# Shaping a minibinder against an ester cyclase

Our target is an ester cyclase from Haloferacaceae.

Target sequence: MTETTVTKHEQAMSDYLALWHGEFSKIDVLSDSFVAYEPSAPGGEVRGPDAFEAYVRQLRTAFPDFTITPEAALEGEEIVMTEWTGTGTHEGEFNGLSPTGRTFEHRGMSKFVIEDGEIQEERMYYDPREIAEQLGFLEE

Starting binder: MSFFEGLYAAQEEPGEERERAIRARFERFERSLRAMGEMGAPPEEVEELLEIREAAMERALELARRR

In silico complex, binder last:
């Protein structure tokens, strides 16, 4: 049996991932001043736990199977960098667009700031045109 | 399964191959961090993460050499 190293931020990161998958009982992992810089969000950011929950609920209405799969992570004292894959099937209205039934798969990276087990910030790095293209919303 | 499991994935290999696998993994992190810079991450943020990467790689190599 391989010994697993317990890391400082393991629980916070696990709880945060659960939020993206709709487990909002974990919402307290977000600090009151939390901000997500999410390229697909209106204005490119989502501020505060309540707005984040609302955003994810809206996202999961449009993409009920939305899934984030962590691929790798690099941990510092209060900084975590991750690589991830995001997938979803467009089954509901999103930003005024009727569902296409198409599936997307894209990769990105995130930087987190975590203090005392609470996530203060996430910055996501990915090109949202990749999703738009796969769902058929980018013309030439 | 640990969220951070990737830092120690190469520890089961023979010593020299284990070190090469560790270095290869951290080279992939370096490429990802530089891609973050190309996507607009502030240079100081990228540099901070590169320092964390270097320290993490050195720890992994040190642990691998003790085996």
């Amino acid at each position: 049996m391989t010994e697993t190293t317990v890391t400082k931020h393991e629980q916070a990161m696990s709880d945060y991932l659960a939020l993206w998958h709709g487990e909002f009982s974990k919402i307290d992992v977000l600090s009151d001043s939390f901000v997500a810089y999410e390229p697909s969000a209106p204005g490119g950011e989502v501020r505060g736990p309540d707005a984040f929950e609302a955003y994810v609920r809206q996202l999961r209405t449009a993409f009920p199977d939305f899934t984030i799969t962590p691929e790798a992570a690099l941990e510092g004292e209060e900084i975590v960098m991750t690589e991830w894959t995001g997938t979803g099937t467009h089954e509901g209205e999103f930003n005024g667009l009727s569902p296409t039934g198409r599936t997307f798969e894209h990769r990105g990276m995130s930087k987190f700031v975590i203090e005392d087990g609470e996530i203060q910030e996430e910055r996501m790095y990915y090109d949202p045109r990749e999703i738009a293209e796969q769902l058929g919303f980018l013309e030439e | 399964m640990s969220f951070f499991e990737g830092l120690y994935a190469a520890q089961e290999e023979p010593g020299e191959e284990r070190e090469r696998a560790i270095r290869a993994r951290f080279e992939r992190f370096e490429r990802s961090l530089r891609a973050m810079g190309e996507m607009g991450a502030p240079p100081e943020e990228v540099e901070e993460l590169l320092e964390i990467r270097e320290a993490a790689m050195e720890r992994a190599l040190e642990l691998a050499r003790r085996r």

Every structure here is computed, and every verdict on binding is a prediction drawn from a modelled interface, not a measurement.

## Round 1: A41F

We begin with A41F, and by the model the binder becomes far less likely to bind. The alanine sits in the loop between binder helices 2 and 3, against target Y125. With phenylalanine there, the model cannot place the binder with confidence, perhaps because the ring needs more room than this corner offers. The starting design remains the running best.

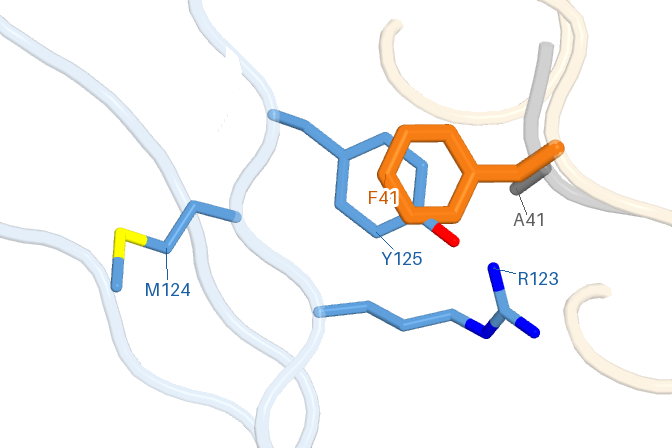
A41F laid onto the earlier pose near target R123, M124 and Y125, with the old side chain gray, the new one orange and target residues blue. In every panel, a dashed line is a polar contact in that particular model; the text counts only contacts that most of the models share.

## Round 2: E5A and M39L

Next come E5A and M39L, which together make binding more likely in the model. Binder position 5, in helix 1, has no lasting target contact before or after. In helix 2, leucine rests on target Y125 and Y126, just as methionine did. Being less flexible, it may settle against those rings at a lower cost. Elsewhere, binder S2 gains a hydrogen bond to target E10, and binder E48 a salt bridge to target K111. We cannot divide the credit, and both replacements enter the running best.

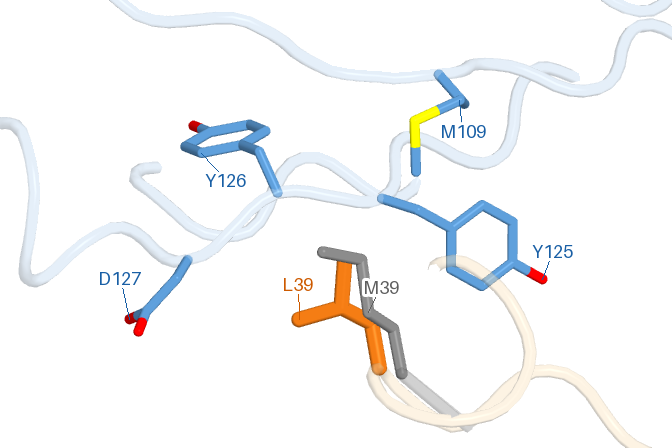
M39L beside target M109, Y125, Y126 and D127.

## Round 3: F29L and A56N

With F29L and A56N, the model finds the binder more likely to bind. In helix 2, leucine keeps the phenylalanine's contacts with target A72, L74 and M81, while giving up A73 and E83. In helix 3, where alanine made no steady contact, asparagine lies against target L74 and hydrogen-bonds to the backbone of E75. Binder L33 now reaches target L74 too. A trimmer side chain may let the helices settle while the amide adds an anchor, though neither is tested alone. We carry both forward.

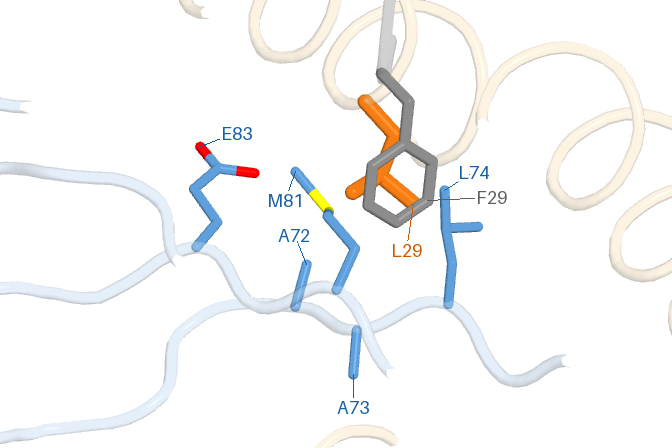
F29L among target A72, A73, L74, M81 and E83.

## Round 4: L39K and E45M

Now take L39K and E45M: predicted binding becomes much less likely. The lysine in binder helix 2 only grazes target Y125 and Y126, and brings a positive charge near target R107. The methionine in helix 3 touches target K111 and Y125, but loses the glutamate's hydrogen bond to that tyrosine. Weaker packing and a poorer match of charges could both contribute. We keep neither.

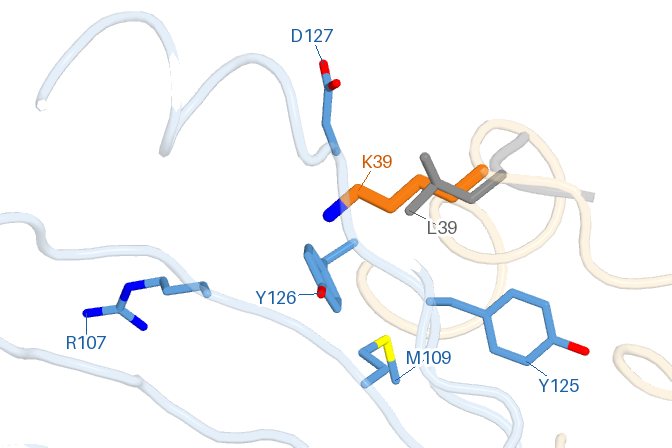
L39K near target R107, M109, Y125 and Y126.

## Round 5: P42L and E48V

P42L with E48V leaves the binder about as likely to bind, by the model. The binder's loop proline only brushes target Y125, and leucine makes no steady contact. In helix 3, valine has less contact with target I79 than glutamate had, while binder E45 forms a salt bridge with target K111. Both edited positions seem peripheral, and the running best stands.

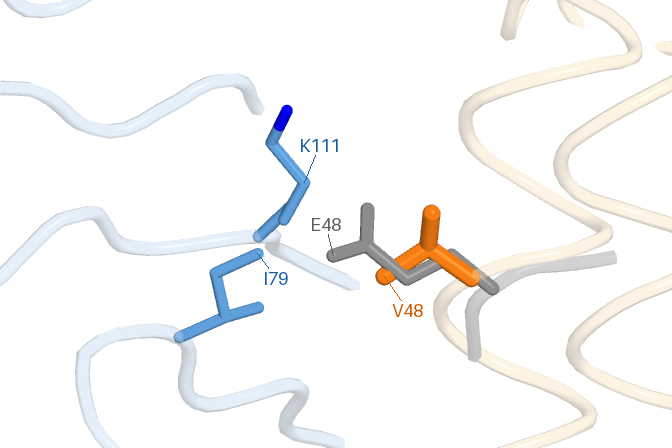
E48V beside target I79 and K111.

## Round 6: R25Y

Here is a single replacement, R25Y, and the modelled likelihood of binding rises. The arginine in binder helix 2 had no steady partner. Tyrosine lies on target A72 and hydrogen-bonds to the backbone of A73, which suggests why it suits a strand edge: the ring covers a small side chain while the hydroxyl finds exposed backbone. Nearby, binder F3 gains a backbone-to-backbone hydrogen bond with target A73, and binder Y8 engages target E10. Y25 joins the running best.

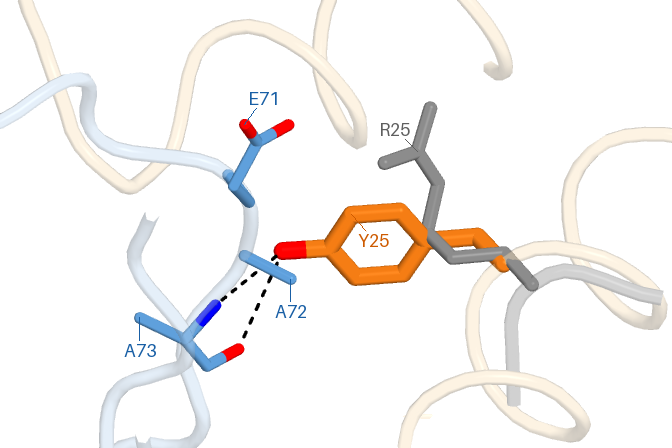
R25Y beside target E71, A72 and A73.

## Round 7: S32F and M36Y

For S32F together with M36Y, the model says binding is far less likely. Both sit in binder helix 2. Phenylalanine touches more of the target sheet, but gives up the serine's hydrogen bond to target E83. Tyrosine keeps target M109 and Y125 and reaches G108, yet loses M81. The salt bridge from binder R28 to target E71 also disappears. Two rings may prop the helix away from its seat, and we drop both.

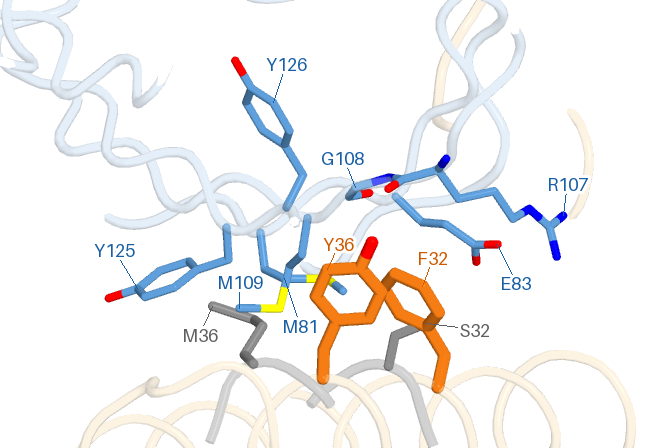
S32F and M36Y facing target M81, E83, G108, M109 and Y125.

## Round 8: L49P and I52G

L49P and I52G sharply lower the predicted chance of binding. Proline still touches target M81, as leucine did. Glycine, however, gives up the isoleucine's packing on target E75, G76 and I79, and merely skims L74. Both residues tend to destabilize helices, so binder helix 3 may suffer as well. Even helix 2 loses contacts with target L74 and M81. The running best is unchanged.

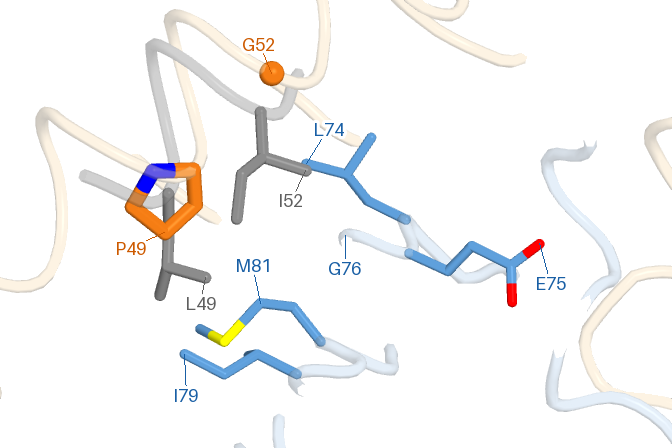
L49P and I52G near target L74, E75, G76, I79 and M81.

## Round 9: L33V

What about L33V? By the model, binding is about as likely as before. The shorter side chain in helix 2 holds on to target M81 but no longer reaches L74. Binder I52 picks up a contact with that leucine, which may compensate. We stay with L33.

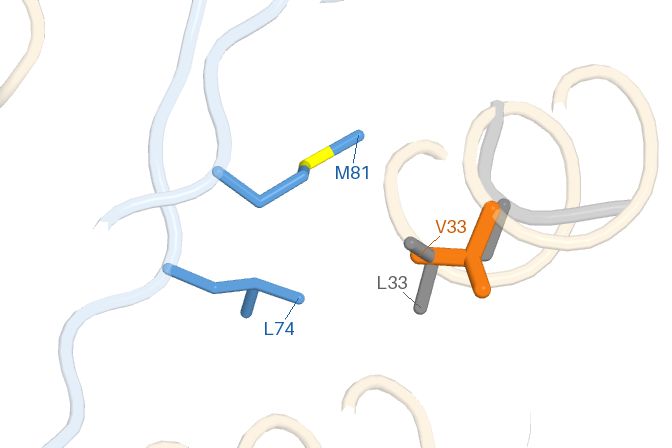
L33V beside target L74 and M81.

## Round 10: Y8L

Y8L makes little difference to the predicted likelihood of binding. The tyrosine in binder helix 1 touches target T7 and E10 and hydrogen-bonds to the latter, whereas leucine makes no lasting contact. Binder S2 loses its bond to target E10 as well. These bonds appear dispensable, although a salt bridge from binder E48 to target K111 may offset their loss. The running best keeps Y8.

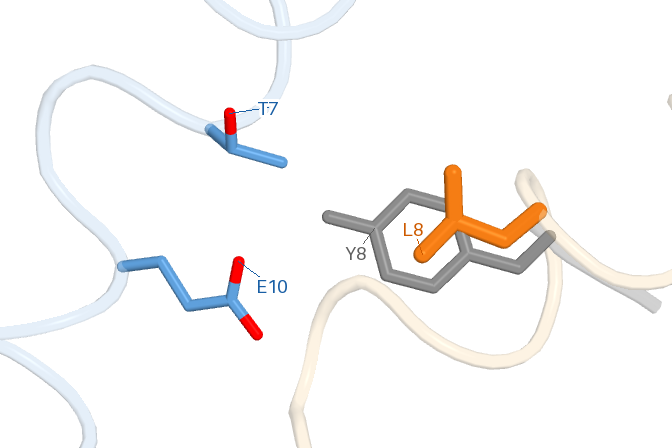
Y8L near target T7 and E10.

## Round 11: F3V and M36W

The pair F3V and M36W is less likely to bind, according to the model. Near the binder's N-terminus, valine still touches target M13, P70 and T82, but loses L17 and the backbone hydrogen bond to A73. Tryptophan in helix 2 spreads onto target R107 and G108 and loses M81, much as tyrosine did. One site may be underfilled and the other crowded. Neither replacement is retained.

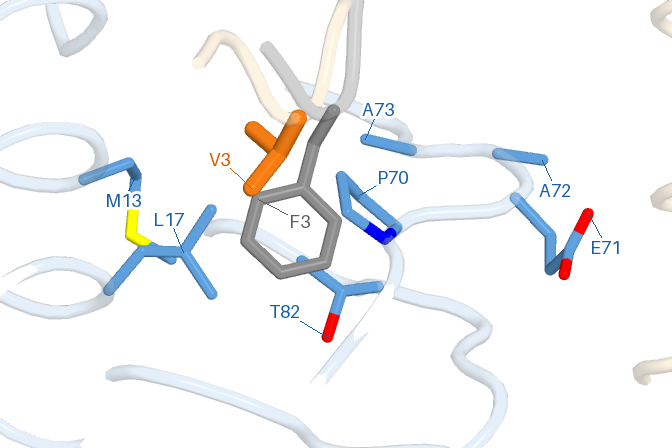
F3V among target M13, L17, P70, A73 and T82.

## Round 12: S32W and L39V

Combine S32W with L39V, and modelled binding becomes less likely. Tryptophan keeps a hydrogen bond to target E83 and reaches R107, while valine still rests on target Y125 and Y126. Yet binder M36 loses target M81, and binder L29 loses target A73. Bulk at position 32 may displace its neighbors, and valine is also less comfortable in a helix. We set both aside.

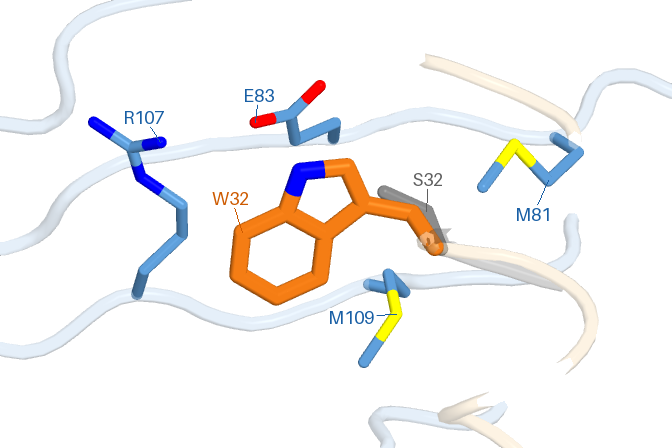
S32W beside target M81, E83, R107 and M109.

## Round 13: A35L and E45N

A35L plus E45N comes out level, roughly as likely to bind in the model. Leucine in helix 2 makes fuller contact with target M109 than alanine does. Asparagine in helix 3 gives up the salt bridge to target K111 and the hydrogen bond to Y125. A gain may cancel a loss, or both may be minor. The running best holds.

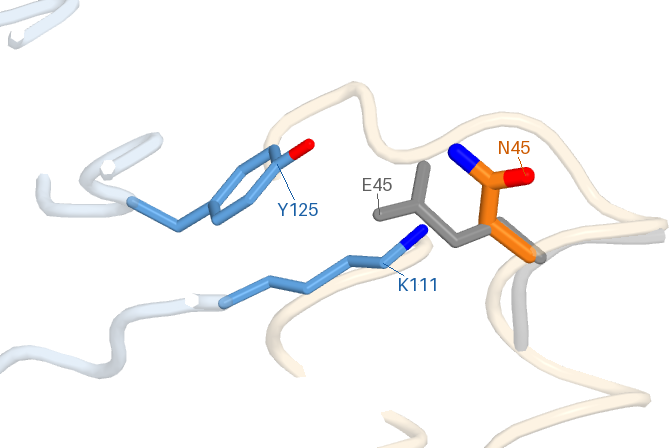
E45N near target K111 and Y125.

## Round 14: R28Y and N56D

After R28Y and N56D, the binder is far less likely to bind by the model, which finds no reliable placement for it. We can therefore reason only from the old contacts. Arginine in helix 2 formed salt bridges with target E71 and E83, which tyrosine cannot do. Asparagine donated a hydrogen bond to the backbone of target E75; aspartate lacks that donor and adds negative charge beside a glutamate. Either could be responsible, and both are discarded.

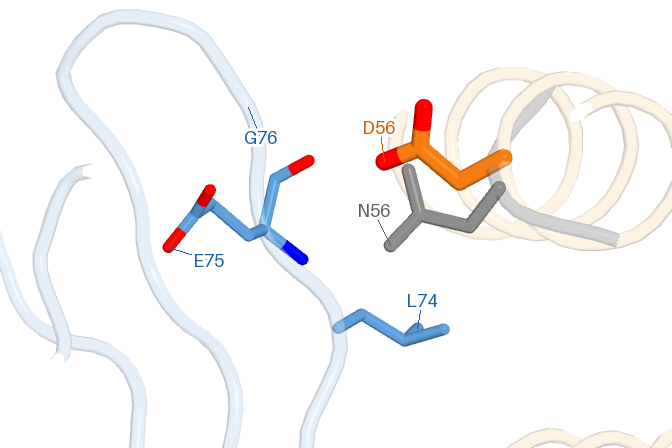
N56D laid onto the earlier pose beside target L74, E75 and G76.

## Round 15: E45D

With E45D alone, the predicted chance of binding hardly moves. The shorter acid in binder helix 3 preserves the salt bridge to target K111 but loses the hydrogen bond to Y125. That bond, then, seems optional. We keep the glutamate.

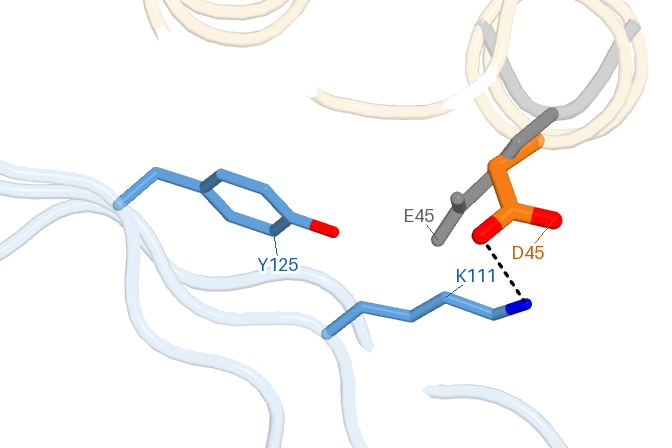
E45D beside target K111 and Y125.

## Round 16: I52L

The model rates I52L about as likely to bind as the running best. Leucine in helix 3 stays on target E75 and G76 and trades I79 for L74. This site apparently accepts either shape of medium-sized hydrophobic side chain. Isoleucine stays.

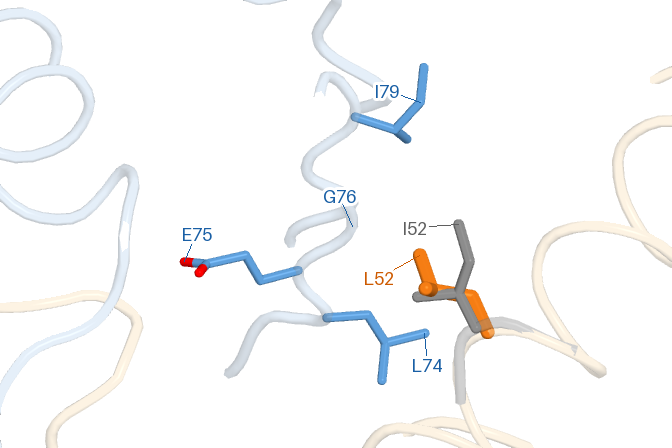
I52L among target L74, E75, G76 and I79.

## Round 17: L7E and L63I

L7E and L63I leave binding neither more nor less likely, by the model. Binder position 7, in helix 1, makes no steady contact with either side chain. Late in helix 3, the new isoleucine just brushes target M1. Both seem too far from the main interface to matter, and neither is adopted.

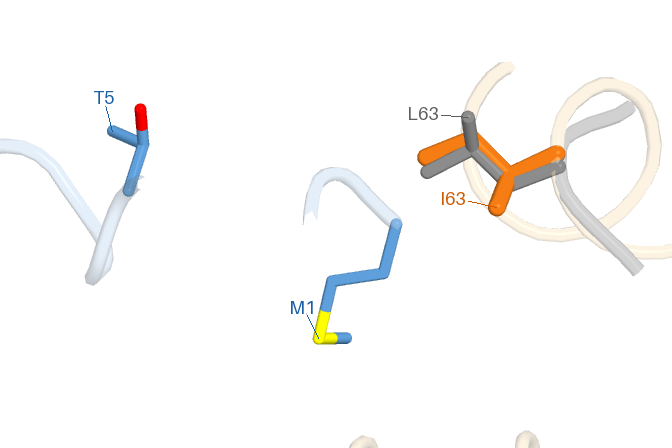
L63I near target M1 and T5.

## Round 18: A41N and E45K

Turning to A41N and E45K, we find binding far less likely in the model. Neither new side chain holds a target contact. The binder's loop comes off target Y125, as does binder L39, and lysine puts a positive charge where glutamate paired with target K111. Repulsion is plausible, but so is a poor fit at position 41, where phenylalanine alone was very costly. We take neither forward.

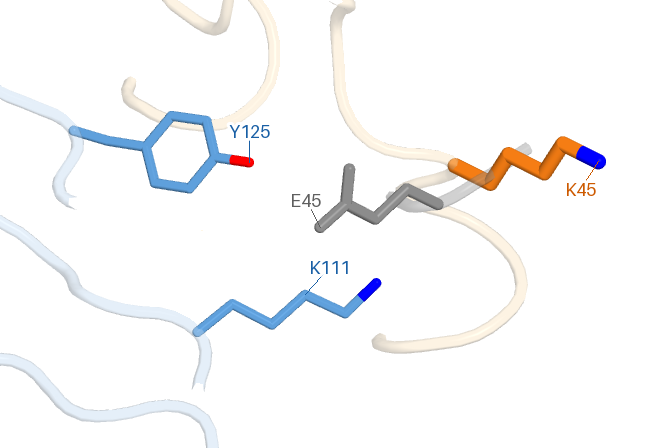
E45K near target K111 and Y125.

## Round 19: L33I and L63E

L33I with L63E brings no real change in the modelled likelihood of binding. Like valine, isoleucine in helix 2 keeps target M81 and loses L74, which binder I52 again picks up. The glutamate in helix 3 hydrogen-bonds to target T5, with no evident net benefit. The running best stays.

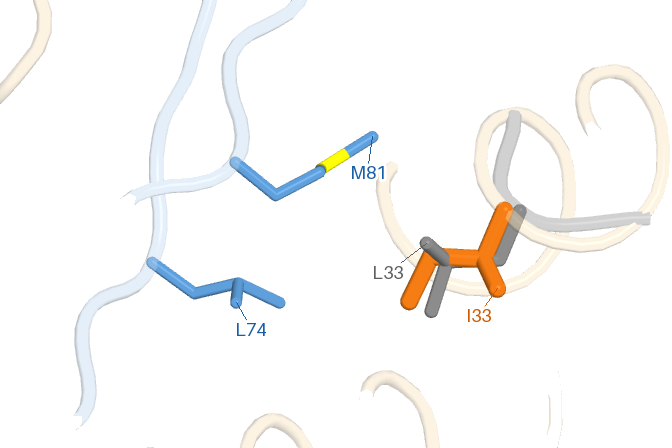
L33I beside target L74 and M81.

## What this target wants

The best design overall comes from round 6 and carries E5A, R25Y, F29L, M39L and A56N. By the model, it is far more likely to bind than the starting design, and its predicted interface is confident.

Final binder: MSFFAGLYAAQEEPGEERERAIRAYFERLERSLRAMGELGAPPEEVEELLEIREANMERALELARRR

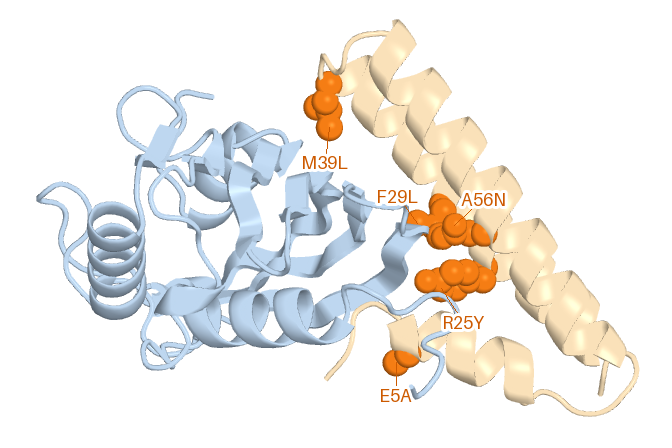
The final complex, with the target pale blue, the binder pale orange and side chains that differ from the start as orange spheres.

The predictions favor medium-sized hydrophobic side chains over target L74, M81, M109 and Y125, supplied by binder L29, L33, M36, L39, L49 and I52. Positions 33 and 52 tolerate close substitutes. Aromatic rings suit the margin, with binder F3 against target M13, L17 and P70, and binder Y25 on target A72.

Around that core, the favored design has polar partners. Binder Y25 and N56 bond to the target backbone at A73 and E75, binder R28 pairs with target E71 and E83, and binder S32 also bonds to target E83. An acid at binder position 45 complements target K111, though asparagine is tolerated alongside A35L.

The predictions argue for keeping binder position 41 small. Less certainly, since these replacements come in pairs, they argue against rings at 32 and 36, lysine at 39 or 45, proline or glycine within helix 3, and giving up R28 and N56 together.